# A nanobody against a plasmid maintenance killer protein

A glutamate sits in a strand of the target, its acidic side chain surrounded by nonpolar residues and polar loops. The target is the plasmid maintenance system killer protein from Micrococcaceae, possibly just one domain of it, and the binder is a 112-residue nanobody.

Target sequence: MKVYSTNKKLAKAAASAAEAKKLYGADVGKALGLRIKQLHSARMISDLTGSTGKWAPKKHNLKGMYAAHVTPNYRLLVEFNDDETVANLIDIVDYH

Starting binder: EVQLVESGGGLVQAGGSLRLSCVASGIIVSNRILAWYRQPPGNERDWVATISFLNRHYADSVKGRFTVSRDNAKNTLYLQMNSLEPEDTATYYCWDYLLDIWGQGTLVTVSS

Structure prediction before any mutation:
Amino acid sequence: MKVYSTNKKLAKAAASAAEAKKLYGADVGKALGLRIKQLHSARMISDLTGSTGKWAPKKHNLKGMYAAHVTPNYRLLVEFNDDETVANLIDIVDYH
Amino acid sequence: EVQLVESGGGLVQAGGSLRLSCVASGIIVSNRILAWYRQPPGNERDWVATISFLNRHYADSVKGRFTVSRDNAKNTLYLQMNSLEPEDTATYYCWDYLLDIWGQGTLVTVSS
Repeated sequence: MKVYSTNKKLAKAAASAAEAKKLYGADVGKALGLRIKQLHSARMISDLTGSTGKWAPKKHNLKGMYAAHVTPNYRLLVEFNDDETVANLIDIVDYH
Repeated sequence: EVQLVESGGGLVQAGGSLRLSCVASGIIVSNRILAWYRQPPGNERDWVATISFLNRHYADSVKGRFTVSRDNAKNTLYLQMNSLEPEDTATYYCWDYLLDIWGQGTLVTVSS
């Protein structure tokens, strides 16, 4: 899929492993890189939910969005267009 | 200072229509994930609709009757409510995902 982010911090982190480490730290930054690589390789959402990262659909107010594990405490929130050709990185959220 | 201010609530007959407004300041609505919630009298606050960057989603109870939209020039979120039912009676709130902030609410009363 084509991957972009409406979140400026995430957009910088997605463009550079060094920025990802600087902005999010080593563990979150590395895991973020792995999830973005999965998104680039995916042809549809089912490629993600059938793979590593524990991709799961969100409910209610975030319906239509998906979350992936980046660390035990953090999740990557992503939305997709209807055609599943574009992914927007929304946020990294604290799961506490 | 960030504020969300709802307006447009009132008394309406069943089967009628109403448009709610949520005017934002301190944020740009085109750059946000925003939602409408409602709180029926004596009940919990329920999700109604979300507008994101790529999509719009609705609770099953309002799908096909309600439409969420935004006007970037006016920095305003809208909820168009059609075919209103007495069960739609509630205080309606807008909500910003990123900051987890709420407006003050606007009361909608649907009479039979």

All structures and outcomes here are computed, and real binding may differ. Numbering is sequential along each chain rather than by an antibody scheme. Mutations are always in the binder, and each variant is built on and compared with the baseline, the best design so far.

The glutamate is target E79, which faces the binder's CDR2 loop. CDR1 and CDR3 meet nonpolar target residues such as M65, L62 and I90, while the framework lies against the target's H60, N61 and K63.

## CDR2 and the target's glutamate

The first variant, S52R, replaces a serine that hydrogen-bonds to target E79. As a result of S52R, predicted affinity drops steeply, and no reliable bound arrangement emerges. Arginine might seem a natural partner for glutamate, but the likely problem is size: a long side chain may not fit where a short hydroxyl already reaches.

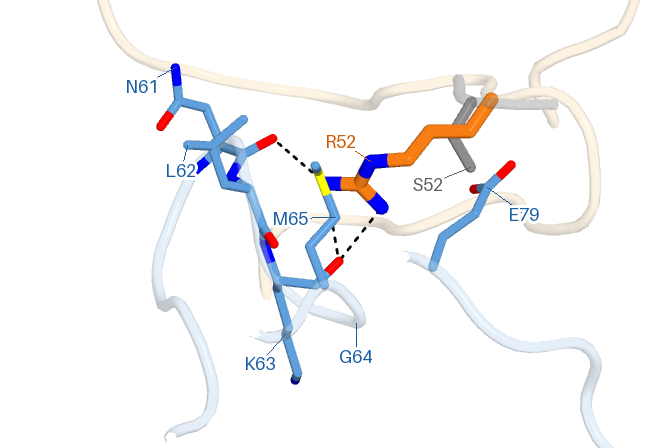
S52R near target E79 and N61 to M65, with the old side chain gray, the new one orange and target residues blue. These views use one predicted model apiece and draw its polar contacts as dashes; the text follows the consensus of the predictions, so the two can differ.

Next, I33Y replaces an isoleucine touching target M65 and I90. With it, L54W replaces a leucine that lies along target E79, F80 and N81 and bonds to E79 through its backbone. Predicted binding strength for this variant seems far lower than for the baseline. The complex is too uncertain to interpret, and either larger ring could be crowding the interface.

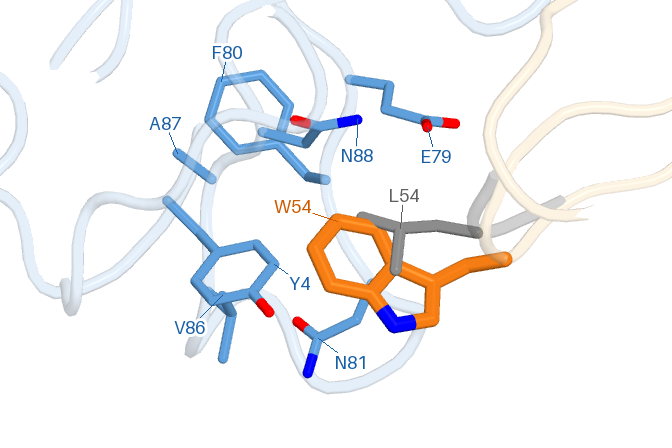
L54W beside target E79, F80, N81, V86 and N88.

S52Y and N55Q change the serine bonded to target E79 and an asparagine bonded to the backbone of target F80. If this pair is tested, it should come out far behind the baseline. The binder finds no dependable placement. Both side chains grow, which could push their polar groups past their partners.

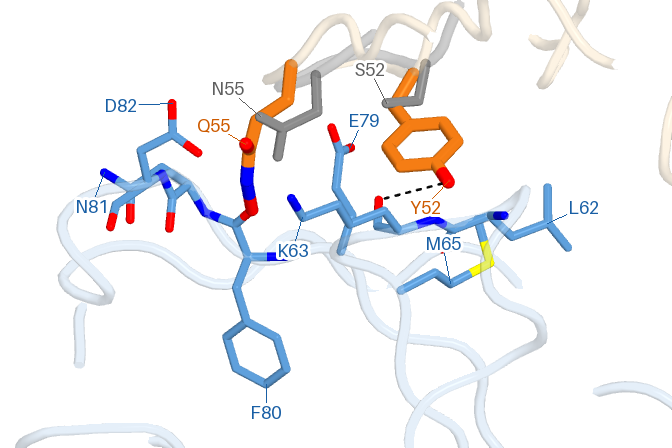
S52Y and N55Q near target K63, M65, E79 and F80.

## The flanks of the CDR2 contact

I33Y again replaces the isoleucine against target M65 and I90, now with F53S. The phenylalanine touches target T6 and I90, and its backbone bonds to E79. Here the pair keeps predicted binding about steady, and the baseline stays.

Binder Y33 rests against target L62, M65 and E79 and bonds to the K63 backbone, while binder S53 hydrogen-bonds to target Y4 and N88. Elsewhere, binder T50 and L54 lose hydrogen bonds as N55 and H57 gain them, so the changes may cancel. Since Y33 can be accommodated here, L54W becomes the likelier cause of the earlier drop.

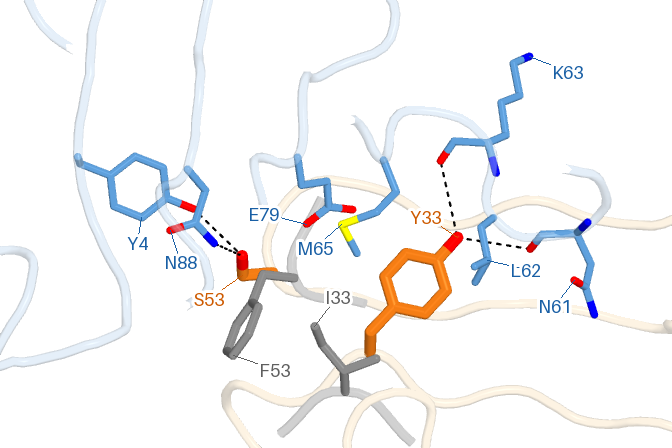
F53S and I33Y among target Y4, L62, K63, M65, E79 and N88.

I33V shortens the same isoleucine, and H57N replaces a histidine that touches target K63 and G64 and bonds to the K63 backbone. As a result of these mutations, predicted affinity increases, and both enter the baseline.

Binder V33 still touches target M65, and binder N57 lies against target K63 while bonding to the H60 backbone. Binder L54 now reaches target V86, and binder N55 adds bonds to target E79 and the K63 backbone. Smaller side chains may let CDR2 settle more closely, though neither mutation can be credited alone.

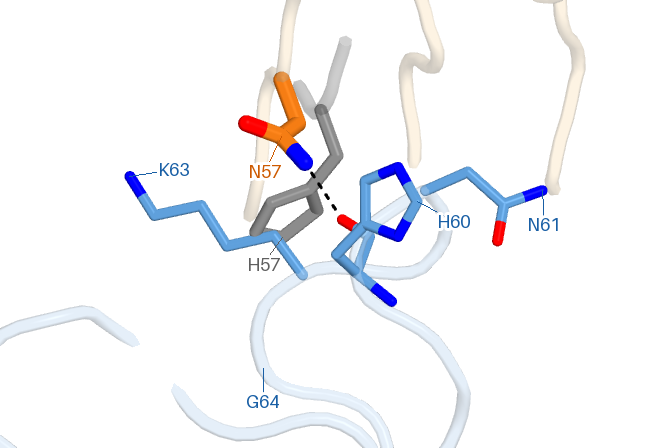
H57N beside target H60, N61, K63 and G64.

## Polar positions in CDR2 and the CDR3 tyrosine

N55S shortens the asparagine bonded to target E79 and the backbones of K63 and F80. Alongside it, Y97F removes the hydroxyl from a tyrosine touching target L62. Predicted binding strength for this variant seems much lower than for the baseline, and its position on the target is unresolved. Serine may be too short to bridge the asparagine's partners, but this pair cannot separate the causes.

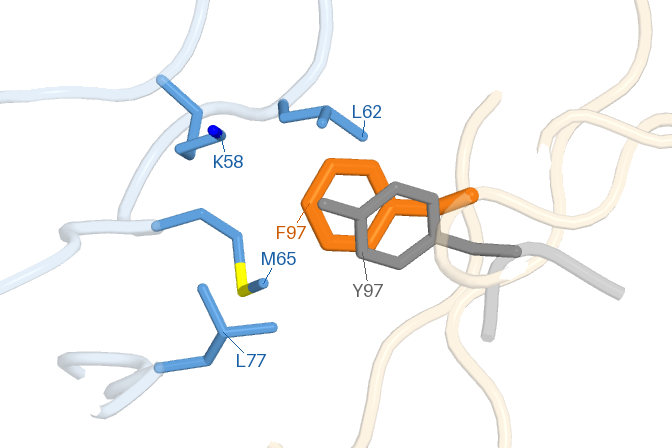
Y97F near target K58, L62, M65 and L77.

S52H and N57W put rings in place of the serine bonded to target E79 and the asparagine that meets target H60 and K63. If this variant is tested, it should trail the baseline by a wide margin. No trustworthy complex forms in the prediction, plausibly because one or both rings lack room.

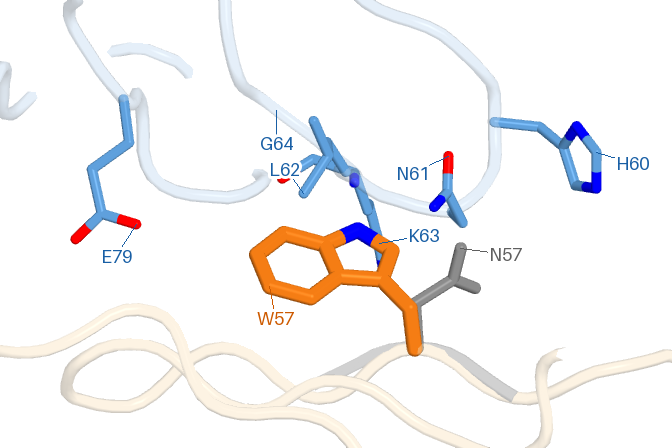
N57W, with the variant laid onto the earlier design's pose, near target H60 to G64 and E79.

Y97F now appears alone, changing the tyrosine against target L62. Here the mutation leaves predicted binding about level, and it is not carried forward. The phenylalanine contacts target L62, M65 and L77, a nonpolar patch that appears to suit either ring. The hydroxyl therefore seems dispensable, which points to N55S as the main liability in the earlier pair.

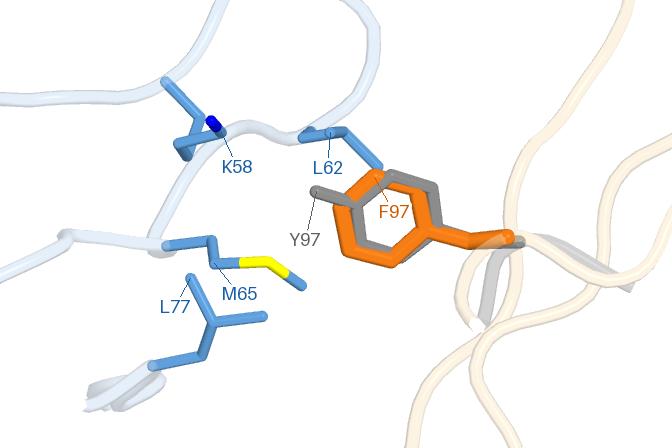
Y97F facing target L62, M65 and L77.

## The edge around target T6

N31L replaces a CDR1 asparagine that only grazes target T6. As a result of N31L, predicted affinity rises, and the leucine joins the baseline. It too just brushes T6, although binder F53 regains contact with target I90. The effect may be indirect, as the leucine's own contacts do not explain it.

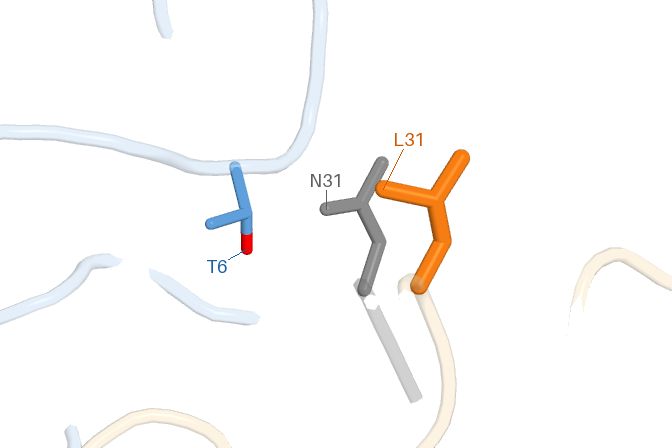
N31L beside target T6.

L31M changes that leucine near target T6. With it, F53W enlarges the phenylalanine that touches target T6, N88 and I90 and bonds to E79 through its backbone. Predicted binding strength for this variant seems higher than for the baseline, so both mutations are kept.

Binder M31 makes fuller contact with target T6. Binder W53 spreads over target Y4, T6, V86 and N88 and keeps the backbone bond, while binder V33 and Y97 take up contact with target I90. Broader coverage of this surface probably helps, though the share of each mutation is unknown. The binder's own K63 also comes near the target's K63, a potentially repulsive pairing.

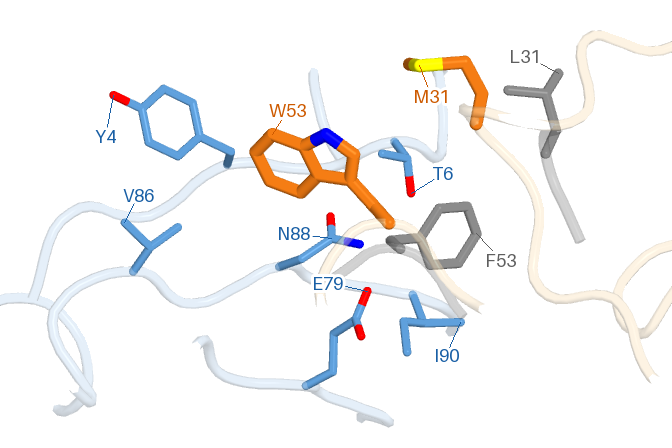
F53W and L31M near target Y4, T6, E79, V86, N88 and I90.

## CDR2 between target K63 and N88

L54I reshapes the leucine that now touches target E79, F80, N81, V86 and N88. N57R replaces the asparagine that lies against target K63 and now bonds to its backbone. If this pair is tested, it should come out well behind the baseline.

Binder R57 forms a salt bridge with target D82 but loses the bond to K63. Binder I54 and W53 both lose target V86, and W53 also loses its backbone bond to E79. The new charge pair apparently cannot make up for a poorer fit, perhaps caused by isoleucine branching close to the backbone.

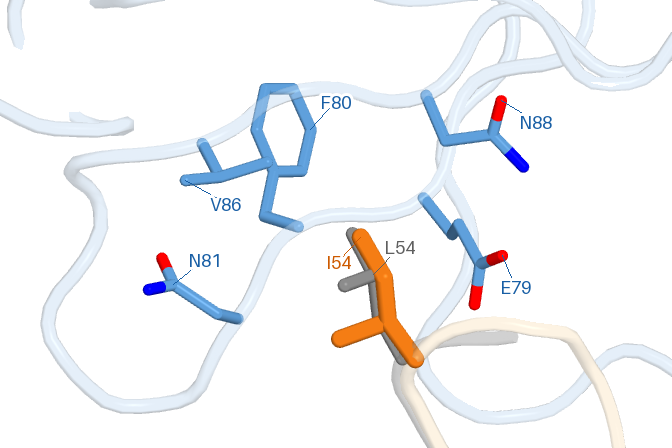
L54I against target E79, F80, N81, V86 and N88.

S52I and N57D replace the serine bonded to target E79 and the asparagine bonded to the target K63 backbone. Here the mutations sharply lower predicted binding, leaving no credible bound structure. Isoleucine adds bulk and has no hydroxyl, while aspartate lacks asparagine's side-chain hydrogen-bond donor. Either could be responsible.

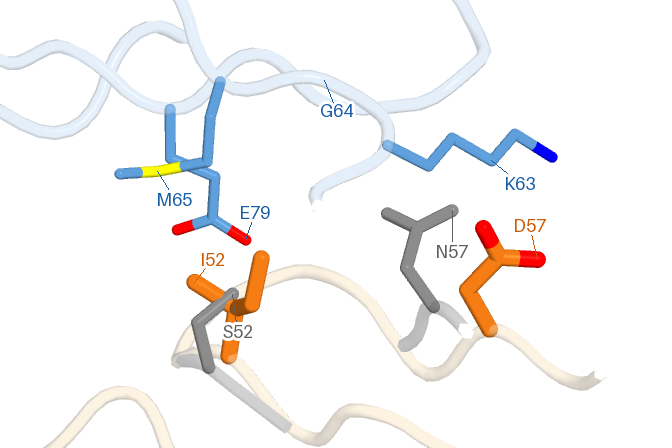
S52I and N57D near target K63, G64, M65 and E79.

L54K puts a charge in place of the leucine spanning target E79 to N81, V86 and N88, and N57Q lengthens the asparagine at target K63. As a result of the pair, predicted affinity falls a long way, and the binder's placement becomes uncertain. Lysine may fill the leucine's space poorly, or glutamine may overshoot its backbone partner.

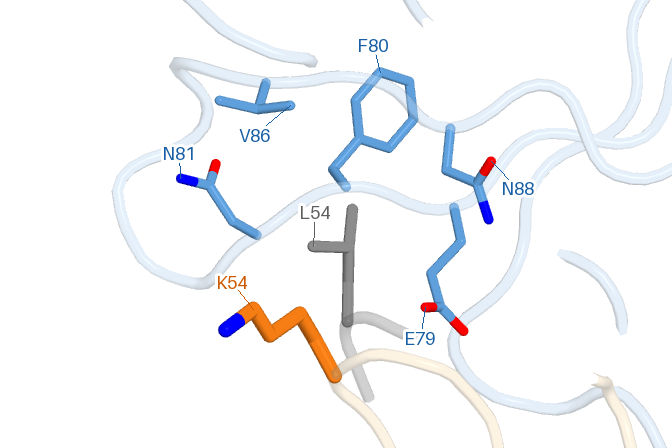
L54K near target E79, F80, N81, V86 and N88.

N55E alone changes the asparagine that bonds to target E79 and the F80 backbone. Predicted binding strength for this variant seems far below the baseline, with no settled complex to inspect. Glutamate is longer, cannot donate the same side-chain bonds, and brings negative charge near target E79 and D82, all plausible penalties.

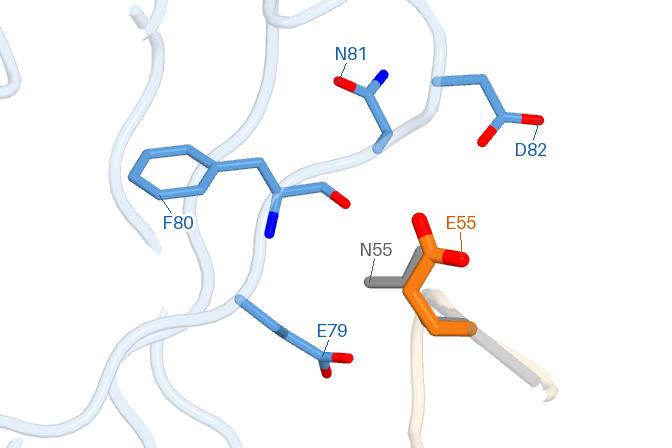
N55E near target E79, F80, N81 and D82.

L54P replaces the leucine whose side chain reaches target V86 and N88 and whose backbone bonds to E79. If L54P is tested, it should finish far behind the baseline.

Proline touches only target E79 and N81 and, having no backbone NH, loses the hydrogen bond. Binder W53 also leaves target Y4 and T6, and binder N55 loses a bond to E79. The disturbance appears to spread along the loop.

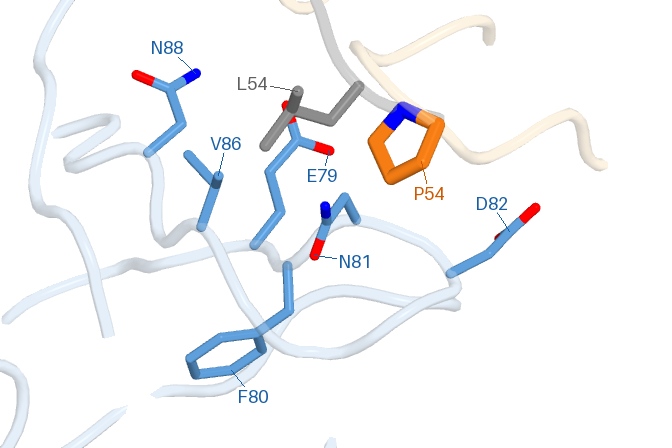
L54P beside target E79 to D82, V86 and N88.

## CDR3 and CDR2 along the target's strands

L98F enlarges a CDR3 leucine that touches target D91. Here the mutation keeps predicted binding roughly steady, and the baseline retains leucine. The phenylalanine reaches target I90 as well as D91, but binder Y97 gives up I90, so the contact may simply pass between neighbors.

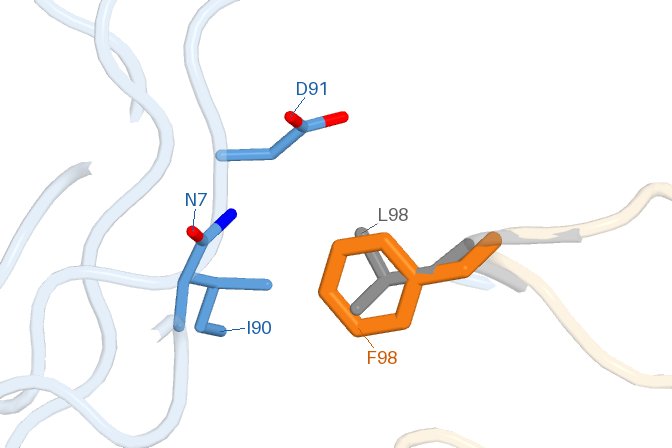
L98F near target N7, I90 and D91.

L54R and N55K replace the leucine spanning target E79 to N81, V86 and N88 and the asparagine bonded to target E79 and F80. As a result of these mutations, predicted affinity decreases greatly.

Both positions keep their backbone bonds to target E79, and binder K55 forms a salt bridge with target D82. However, the side chain of binder R54 touches only target N81, the asparagine's side-chain bonds disappear, and binder W53 leaves target T6. Charge attraction again seems a poor substitute for close fit.

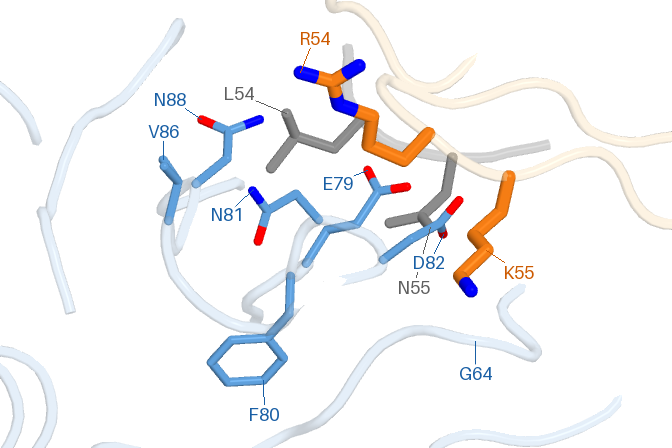
L54R and N55K near target E79 to D82, V86 and N88.

## What this target wants from a binder

The best design carries N31M, I33V, F53W and H57N relative to the start. It is predicted to bind far better than the starting nanobody, and its modelled interface is a confident one.

Final binder: EVQLVESGGGLVQAGGSLRLSCVASGIIVSMRVLAWYRQPPGNERDWVATISWLNRNYADSVKGRFTVSRDNAKNTLYLQMNSLEPEDTATYYCWDYLLDIWGQGTLVTVSS

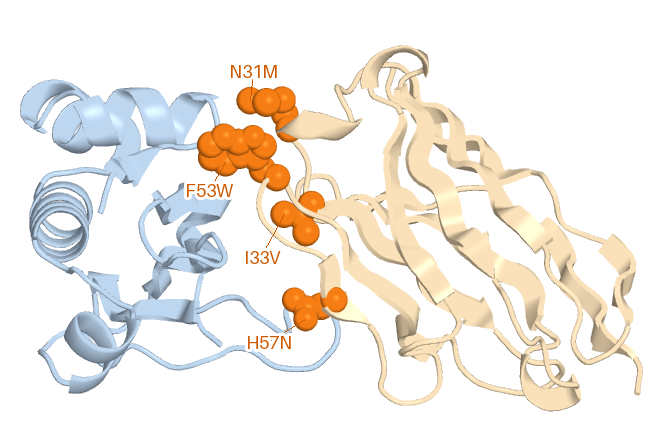
The final complex, with the target pale blue, the binder pale orange and the side chains that differ from the start as orange spheres.

The predictions favor a CDR2 that wraps closely around target E79, using the side chains of binder S52 and N55 and the backbone of positions 53 to 55. They favor a small hydroxyl at binder position 52, leucine at 54 to reach target V86 and N88, and asparagine at 55. Every variant altering one of these positions is predicted to be much weaker, although only S52R, L54P and N55E isolate the effect.

Around this core, the favored binder has tryptophan at 53 over target Y4 and T6, a nonpolar residue at 31, valine at 33 against target M65 and I90, and asparagine at 57 beside target K63. Most of these arrive in pairs, so their individual worth is less certain. Binder position 97 accepts either tyrosine or phenylalanine against target L62 and L77, and 98 accepts leucine or phenylalanine. Framework residues Y37, W47, T50 and D60 hold the target's H60 to K63 loop in the model, but they are never varied.

The predictions argue against bulk at binder position 52, proline at 54 and acid at 55. They also discourage trading the snug, neutral side chains of CDR2 for long charged ones, even when a salt bridge to target D82 is within reach.